Q: What chemical problem does this site pose for a binder?

A: The target, a SMODS and SLOG-associating 2TM effector domain-containing protein, presents a long, largely greasy helical surface interrupted by small polar side chains and a few positive charges. A binder has to cover the grease while accommodating those polar groups.

Q: We start from a helical minibinder of 63 residues.
Target: MSAREYSTEQAEHFKKKADHNKIESLWCFRIIMLSTLSAPLLVSLNEGIFYAKVLPSIFSAVAAFCTAWLQLRKPQELWSIYRNAQRQIEMQITHFDFNVAEYTGLDENKANEQLALNVSNLVLETNNRWTKNVPNPSNLKIESN
Starting binder: DDDEDELSELFDEFLSLVNRIISVQFRNFFFGSGDDSEEIKEEFLSLRFEMVETYEKLEEIME

Predicted starting complex, target first:
């Protein structure tokens, strides 16, 4: 397996993980929004205990469950982490293909070695990043100033 | 990084709105047949626009 083939497979792997978490996050947001918007409509009807109290309470329970799920699993944060990893690997592939940045002047064997090293480090960093990202979001802001 | 911070802030705002709506619905369940009925309706209407706007921002940033 070539370094470029390995790097492409890793980028696709993270793309699939990012897409999964994006879909989960957006559907949770949609379910929550629809549940909470239905409550004002049902309260406005103000007809009988079922439409005015019971049904809106059920929608609020659904919203609360999805909210707890989002806070527990944090798919929106996982999306960000995996999408960023995908972008960085694709950048390395582009730099490799055009012989720029770290790949400038390297022969084929050394360029393949460098690509494999860089991408494997990105994979390791990504697998560890969720713990670093939770304790260090302010450090990333401070460093980018 | 700036996108991560914006996503986190939008998510926190979204959660805040959900908590406010759940609180309003709790009051509706126990107290909404009385004097507070119109106040509860007005609060729901106010929260409606904020919720949709916040969702649209979340959808846009994650697209």
């Amino acid at each position: 397996m070539s370094a470029r083939e390995y790097s492409t497979e890793q980028a696709e792997h993270f793309k699939k993980k990012a897409d999964h978490n994006k879909i989960e996050s957006l559907w949770c947001f949609r379910i929550i929004m629809l549940s909470t918007l239905s409550a004002p409509l049902l309260v406005s009807l103000n007809e009988g205990i079922f439409y005015a109290k019971v049904l809106p309470s059920i929608f609020s329970a659904v919203a609360a469950f999805c909210t707890a799920w989002l806070q527990l699993r944090k798919p929106q944060e996982l999306w960000s982490i995996y999408r960023n990893a995908q972008r960085q690997i694709e950048m390395q592939i582009t730099h490799f293909d055009f012989n720029v940045a770290e790949y400038t002047g390297l022969d084929e064997n050394k360029a393949n070695e460098q690509l494999a090293l860089n991408v494997s480090n990105l994979v390791l960093e990504t697998n560890n990043r969720w713990t670093k990202n939770v304790p260090n979001p302010s450090n990333l802001k401070i460093e980018s100033n | 990084d700036d996108d991560e911070d914006e996503l986190s802030e939008l998510f926190d705002e979204f959660l805040s709105l959900v908590n406010r709506i759940i609180s309003v619905q709790f009051r509706n369940f126990f107290f909404g047949s009385g004097d507070d009925s119109e106040e509860i309706k007005e609060e729901f209407l106010s929260l409606r626009f904020e919720m949709v706007e916040t969702y649209e921002k979340l959808e846009e940033i994650m697209e």
What are the answers based on?

A: Every structure and effect here is computed, not measured.

Q: Does L15F, in the binder's first helix, weaken or strengthen the predicted grip?

A: It weakens it greatly. Leu15 rests against the target's Thr67 and Gln71, whereas the phenylalanine candidate has no reliably placed complex. The ring may be too bulky, but there are no new contacts to confirm that.

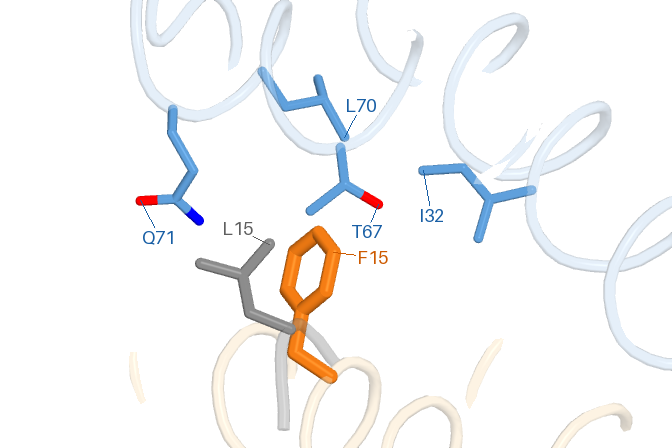
L15F near the target's Thr67 and Gln71, with the old side chain gray, the new one orange and target residues blue. Each close-up shows one of several predicted models, with close polar atoms joined by dashes; only those that persist from model to model count as bonds in the text.

Q: Would Y55W, in the second helix, hurt how the binder sticks?

A: Yes, it is predicted to hurt badly. Tyr55 lies against the target's Phe29, Arg30 and Met33 and hydrogen-bonds to Arg30. With tryptophan, the binder's position becomes uncertain, perhaps because the larger ring cannot fit among them.

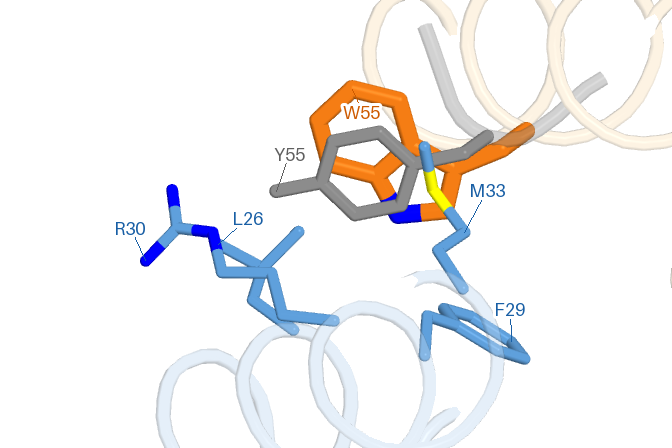
Y55W beside the target's Phe29, Arg30 and Met33.

Q: Does F29Y+K41W+L58Y bind less or more avidly than the best design so far, still the starting one?

A: Less avidly, by prediction. The binder's Tyr29 adds a hydrogen bond to target Lys53, and Tyr58 adds one to target Ser25, while Trp41 trades target Val43 for Leu41. Elsewhere, binder Leu7 and Phe11 lose target Gln76. The new bonds may not repay the disturbed packing, though no single swap can be blamed.

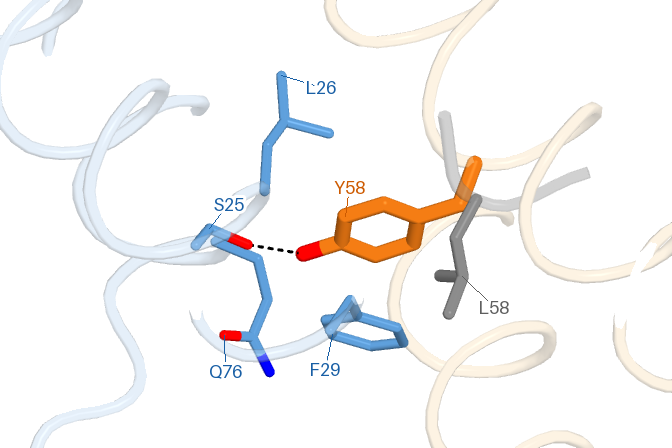
L58Y among the target's Ser25, Leu26, Phe29 and Gln76.

Q: What does E59D do to the grip?

A: It is expected to weaken it. Binder Glu59 leans on the target's Leu26 and forms a salt bridge with Arg30. Aspartate has the same charge but hardly reaches either, suggesting that length matters here.

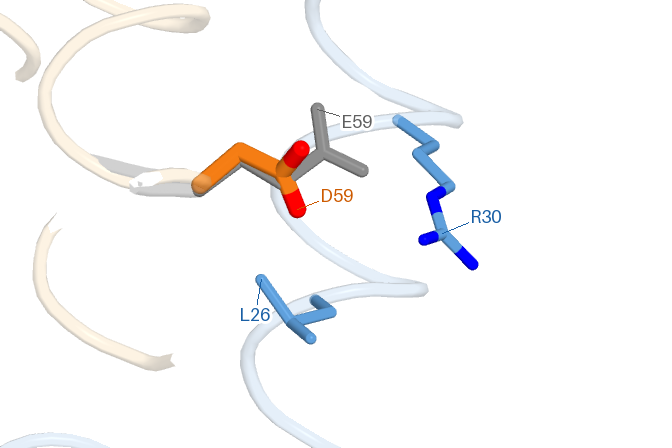
E59D next to the target's Leu26 and Arg30.

Q: Would F11N hurt?

A: Yes, it is predicted to. The binder's Phe11 nestles against the target's Phe29, Leu70 and Gln76. Small, polar asparagine keeps only Gln76, probably leaving the greasy part of that patch poorly covered.

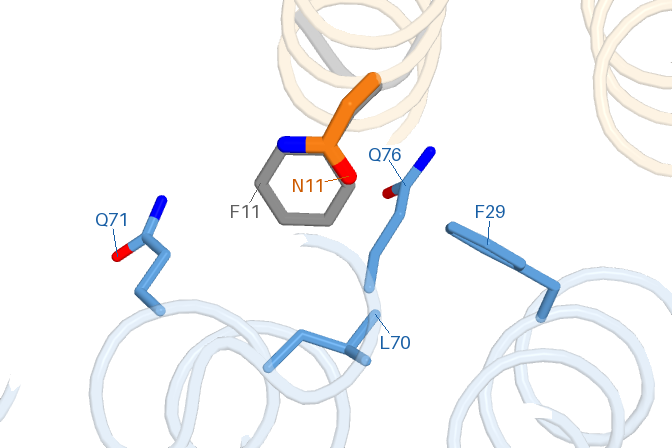
F11N facing the target's Phe29, Leu70 and Gln76.

Q: Does D5E+L15I+N28Y bind less or more avidly?

A: More avidly in the prediction, so all three swaps carry forward. Binder position 5 has no lasting target contact either way, and Ile15 keeps target Thr67 but loses Gln71. Asn28's hydrogen bond to the backbone of target Ala52 gives way to Tyr28 lying against target Val43. That hydrophobic contact could help, but the swaps are not tested separately.

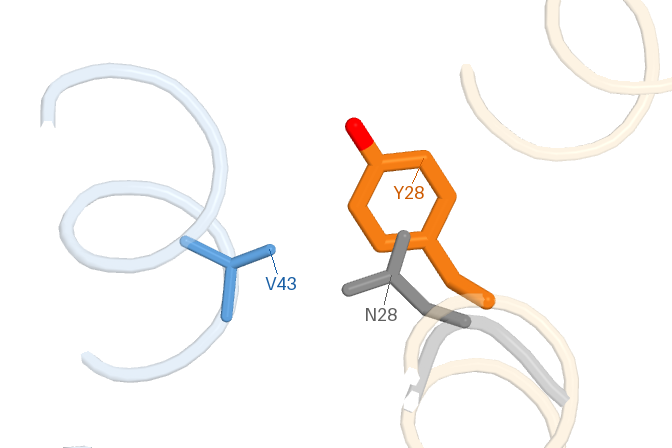
N28Y beside the target's Val43, with the old binder laid onto the new pose.

Q: Does M51F weaken or strengthen that new design's hold?

A: It weakens the modelled hold. Binder Met51 touches the target's Met33 and Leu37; phenylalanine keeps both and adds Thr36. The contacts don't explain the loss, although a flexible chain may suit this spot better than a rigid ring.

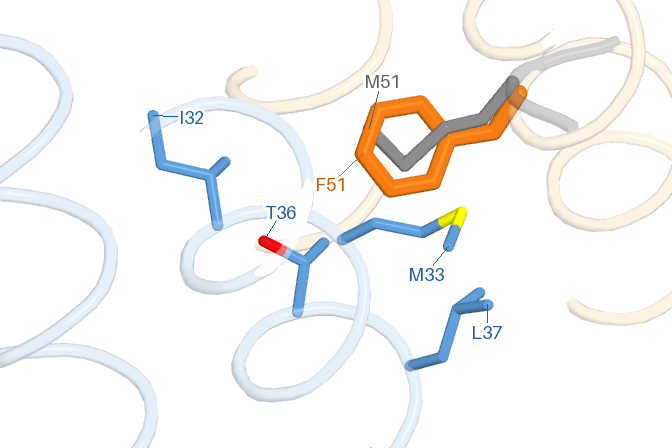
M51F against the target's Met33, Thr36 and Leu37.

Q: Would D3E hurt?

A: No, it likely has no real effect, and it is not kept. Binder Asp3 only grazes the target's Arg87, while glutamate reaches it to form a salt bridge. An ion pair at the rim may gain little because water competes for both charges.

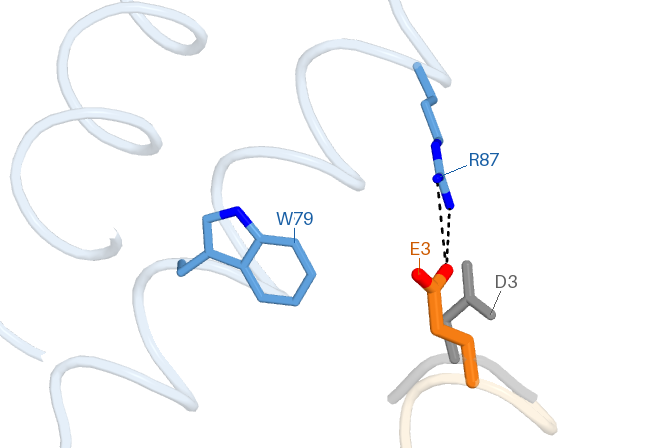
D3E near the target's Trp79 and Arg87.

Q: How avidly does Y55H bind compared with the best design so far?

A: About equally, by prediction, so the binder retains Tyr55. Histidine gives up the target's Arg30, hydrogen bond included, but still covers Phe29 and Met33. Together with the tryptophan result, this suggests that a modest ring matters more than that bond.

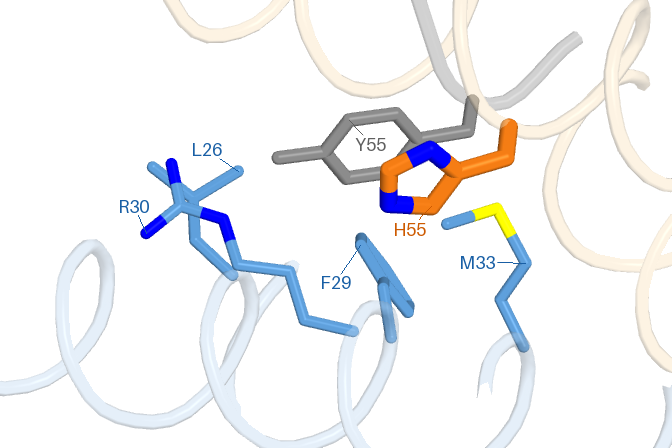
Y55H beside the target's Phe29, Arg30 and Met33.

Q: Does F11V+V18I+F29L weaken or strengthen the grip?

A: The predicted grip weakens. Binder Val11 retains target Gln76 but loses Phe29, Leu70 and Gln71. Ile18 meets target Ile32 as valine does, and the binder's Leu29 scarcely reaches target Lys53. The loss at position 11 echoes F11N, but the causes cannot be separated.

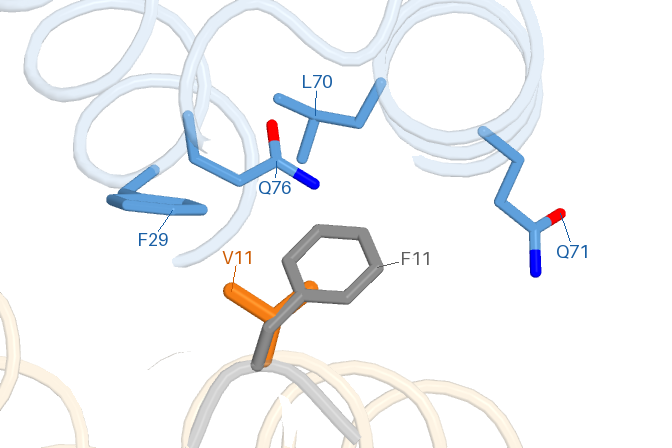
F11V facing the target's Phe29, Leu70, Gln71 and Gln76.

Q: Would I21D hurt the binder's attachment?

A: Yes, that is the prediction. Binder Ile21 sits against the target's Thr36, which aspartate only brushes. The swap removes nonpolar contact and probably places a charge where nothing can pair with it.

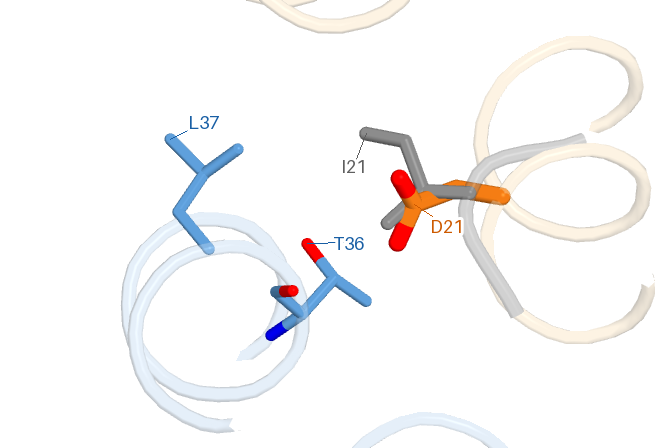
I21D near the target's Thr36 and Leu37.

Q: Does E4Y+L7S+F29W bind less or more avidly?

A: It is modelled as less avid. Binder Tyr4 gives up the salt bridge to target Arg129 for contact with Ser80 and Asn84, including a hydrogen bond to the Ser80 backbone. Ser7 hydrogen-bonds to target Gln76 but loses Trp79, while the binder's Trp29 stays against target Lys53. The new hydrogen bonds may be poor replacements for the ion pair and greasy contact, though each swap's share is unknown.

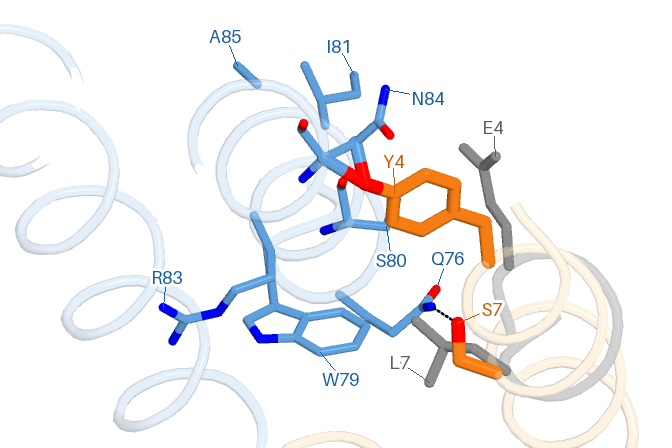
E4Y and L7S near the target's Gln76, Trp79, Ser80 and Asn84.

Q: What does F11L do to the grip?

A: It weakens it in the prediction. Binder Leu11 still meets the target's Phe29 and Gln76 but misses Leu70 and Gln71. As with asparagine and valine, a smaller side chain fails to span the patch, so being greasy seems insufficient.

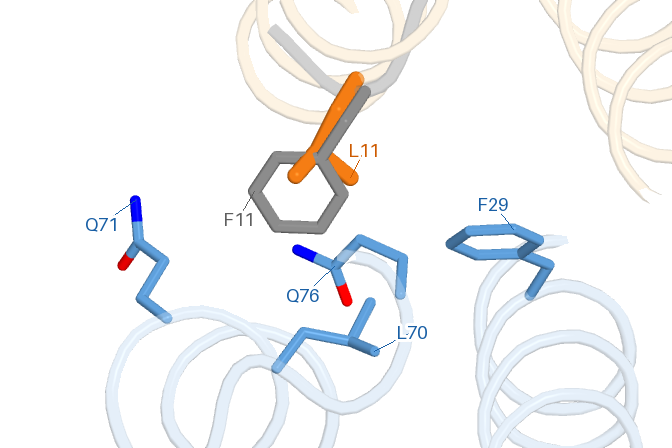
F11L among the target's Phe29, Leu70, Gln71 and Gln76.

Q: Would the binder swap F29Q hurt?

A: No, it should help, actually, and it carries forward. The binder's Phe29 simply lies against target Lys53. Glutamine keeps that contact, adds target Val43, and hydrogen-bonds to Ser57 and the Lys53 backbone. Its slender chain and amide seem to suit this partly polar corner, making bonds that the tyrosine, leucine and tryptophan candidates don't match.

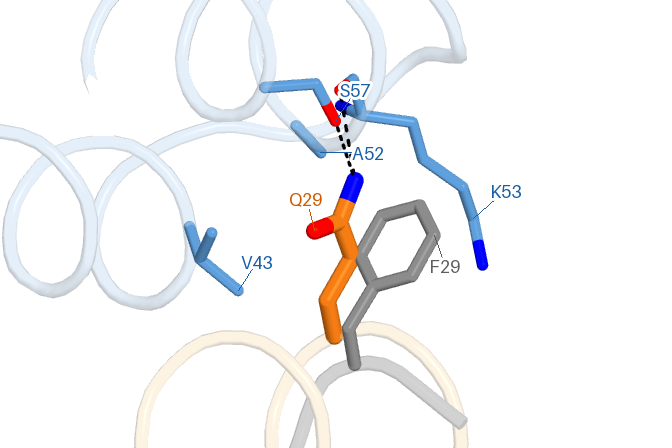
F29Q among the target's Val43, Ala52, Lys53 and Ser57.

Q: On that background, does Y28K bind less or more avidly?

A: The two are predicted to bind about equally, and Tyr28 stays. Both binder side chains touch the target's Val43 and Ser44. Lysine's hydrocarbon stem can apparently stand in for the ring.

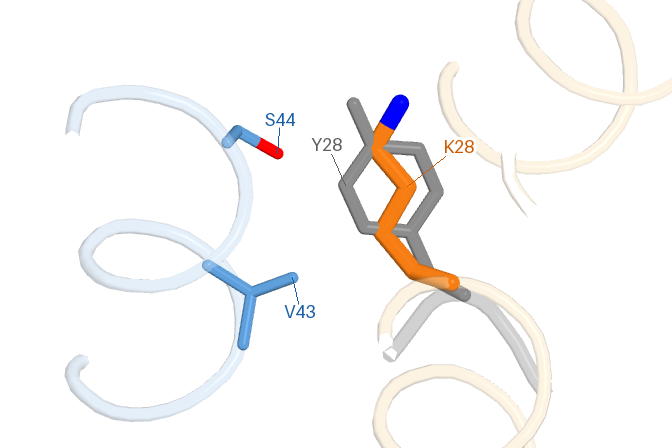
Y28K beside the target's Val43 and Ser44.

Q: Does L58A weaken or strengthen the hold?

A: It weakens the computed hold. Binder Leu58 presses against the target's Phe29, whereas alanine makes no consistent target contact. Shortening the side chain probably uncovers part of that aromatic ring.

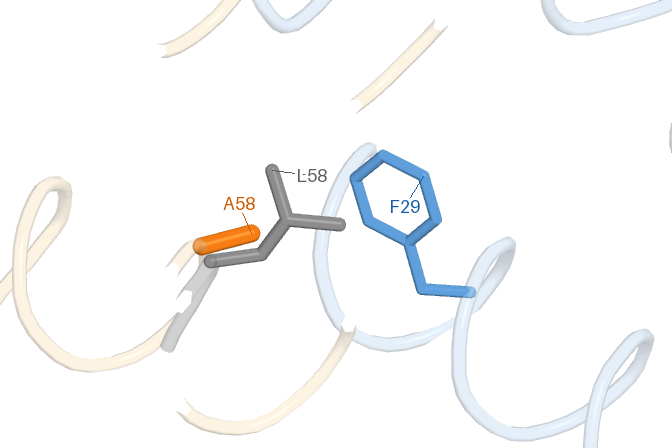
L58A opposite the target's Phe29.

Q: Would Q25N hurt?

A: No, it is expected to help, and it is kept. Binder Gln25 touches the target's Ala39 and Pro40 and hydrogen-bonds to Ser60. Asparagine keeps Pro40 and bonds to the backbone of target Thr36 instead. Binder Tyr28 now reaches target Pro40 and hydrogen-bonds to Ser44, while Gln29 adds a bond to the target's Ala52 backbone. The shorter amide may let its neighbours settle more snugly.

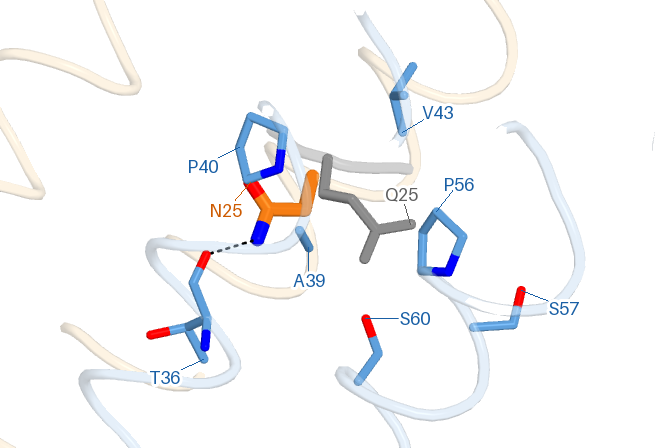
Q25N near the target's Thr36, Ala39, Pro40 and Ser60.

Q: Does L7A+M51N+Y55F bind less or more avidly than the best design so far?

A: Far less avidly, by prediction. Binder Ala7 nearly loses the target's Gln76 and Trp79, and Asn51 nearly loses Met33. Phe55 keeps tyrosine's neighbours without the bond to target Arg30, and binder Tyr28 and Gln29 shed their newly gained contacts. Since histidine does without that Arg30 bond, the thinned hydrophobic contacts are likelier culprits, though none is isolated.

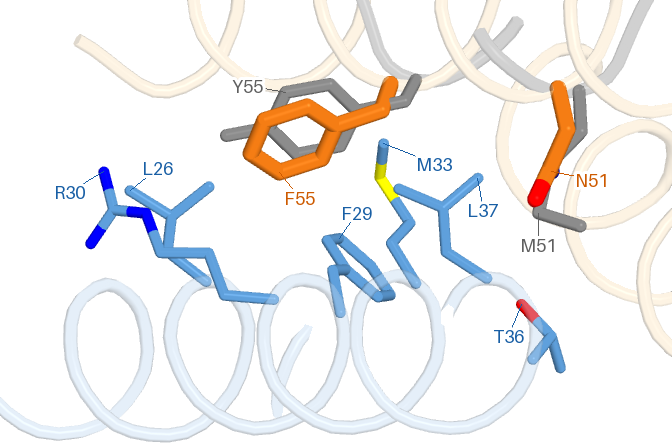
Y55F and M51N near the target's Phe29, Arg30, Met33 and Leu37.

Q: Which design comes out best overall?

A: The one carrying D5E+L15I+Q25N+N28Y+F29Q. It has a confidently modelled interface and is predicted to bind far better than the starting design.
Final binder: DDDEEELSELFDEFISLVNRIISVNFRYQFFGSGDDSEEIKEEFLSLRFEMVETYEKLEEIME

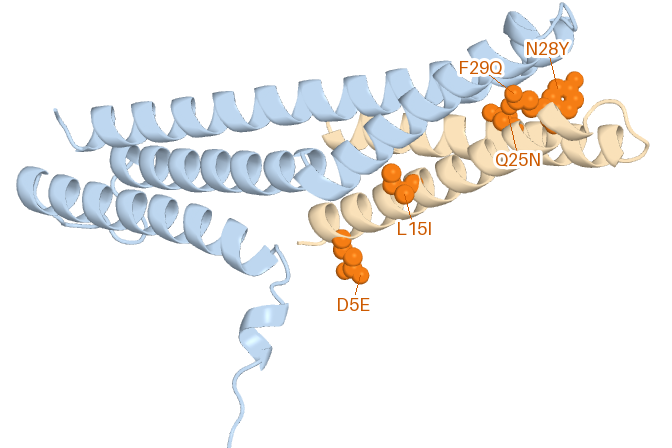
The whole final complex, with the target pale blue, the binder pale orange and side chains that differ from the start as orange spheres.

Q: What does this target want from a binder?

A: The predictions favor close nonpolar coverage around the target's Phe29, Met33 and Thr36. On the binder, that means phenylalanine at 11, isoleucine at 21, methionine at 51, leucine at 58 and a modest ring, tyrosine or histidine, at 55. Leucine or isoleucine suits position 15, and Leu7 looks worth keeping against target Trp79, though it is only changed in combinations.

They also favor polar groups of the right length: binder Asn25 and Gln29 for hydrogen bonds to the target's backbone, and Glu59 for reaching target Arg30. Binder position 28 accepts tyrosine or lysine against target Val43.

The swaps to avoid, on these predictions, are bulkier rings at binder positions 15, 51 and 55, smaller side chains at 11, 58 and 59, and a negative charge at 21. Extra contacts alone promise little, since the salt bridge from binder position 3 leaves predicted binding essentially unchanged.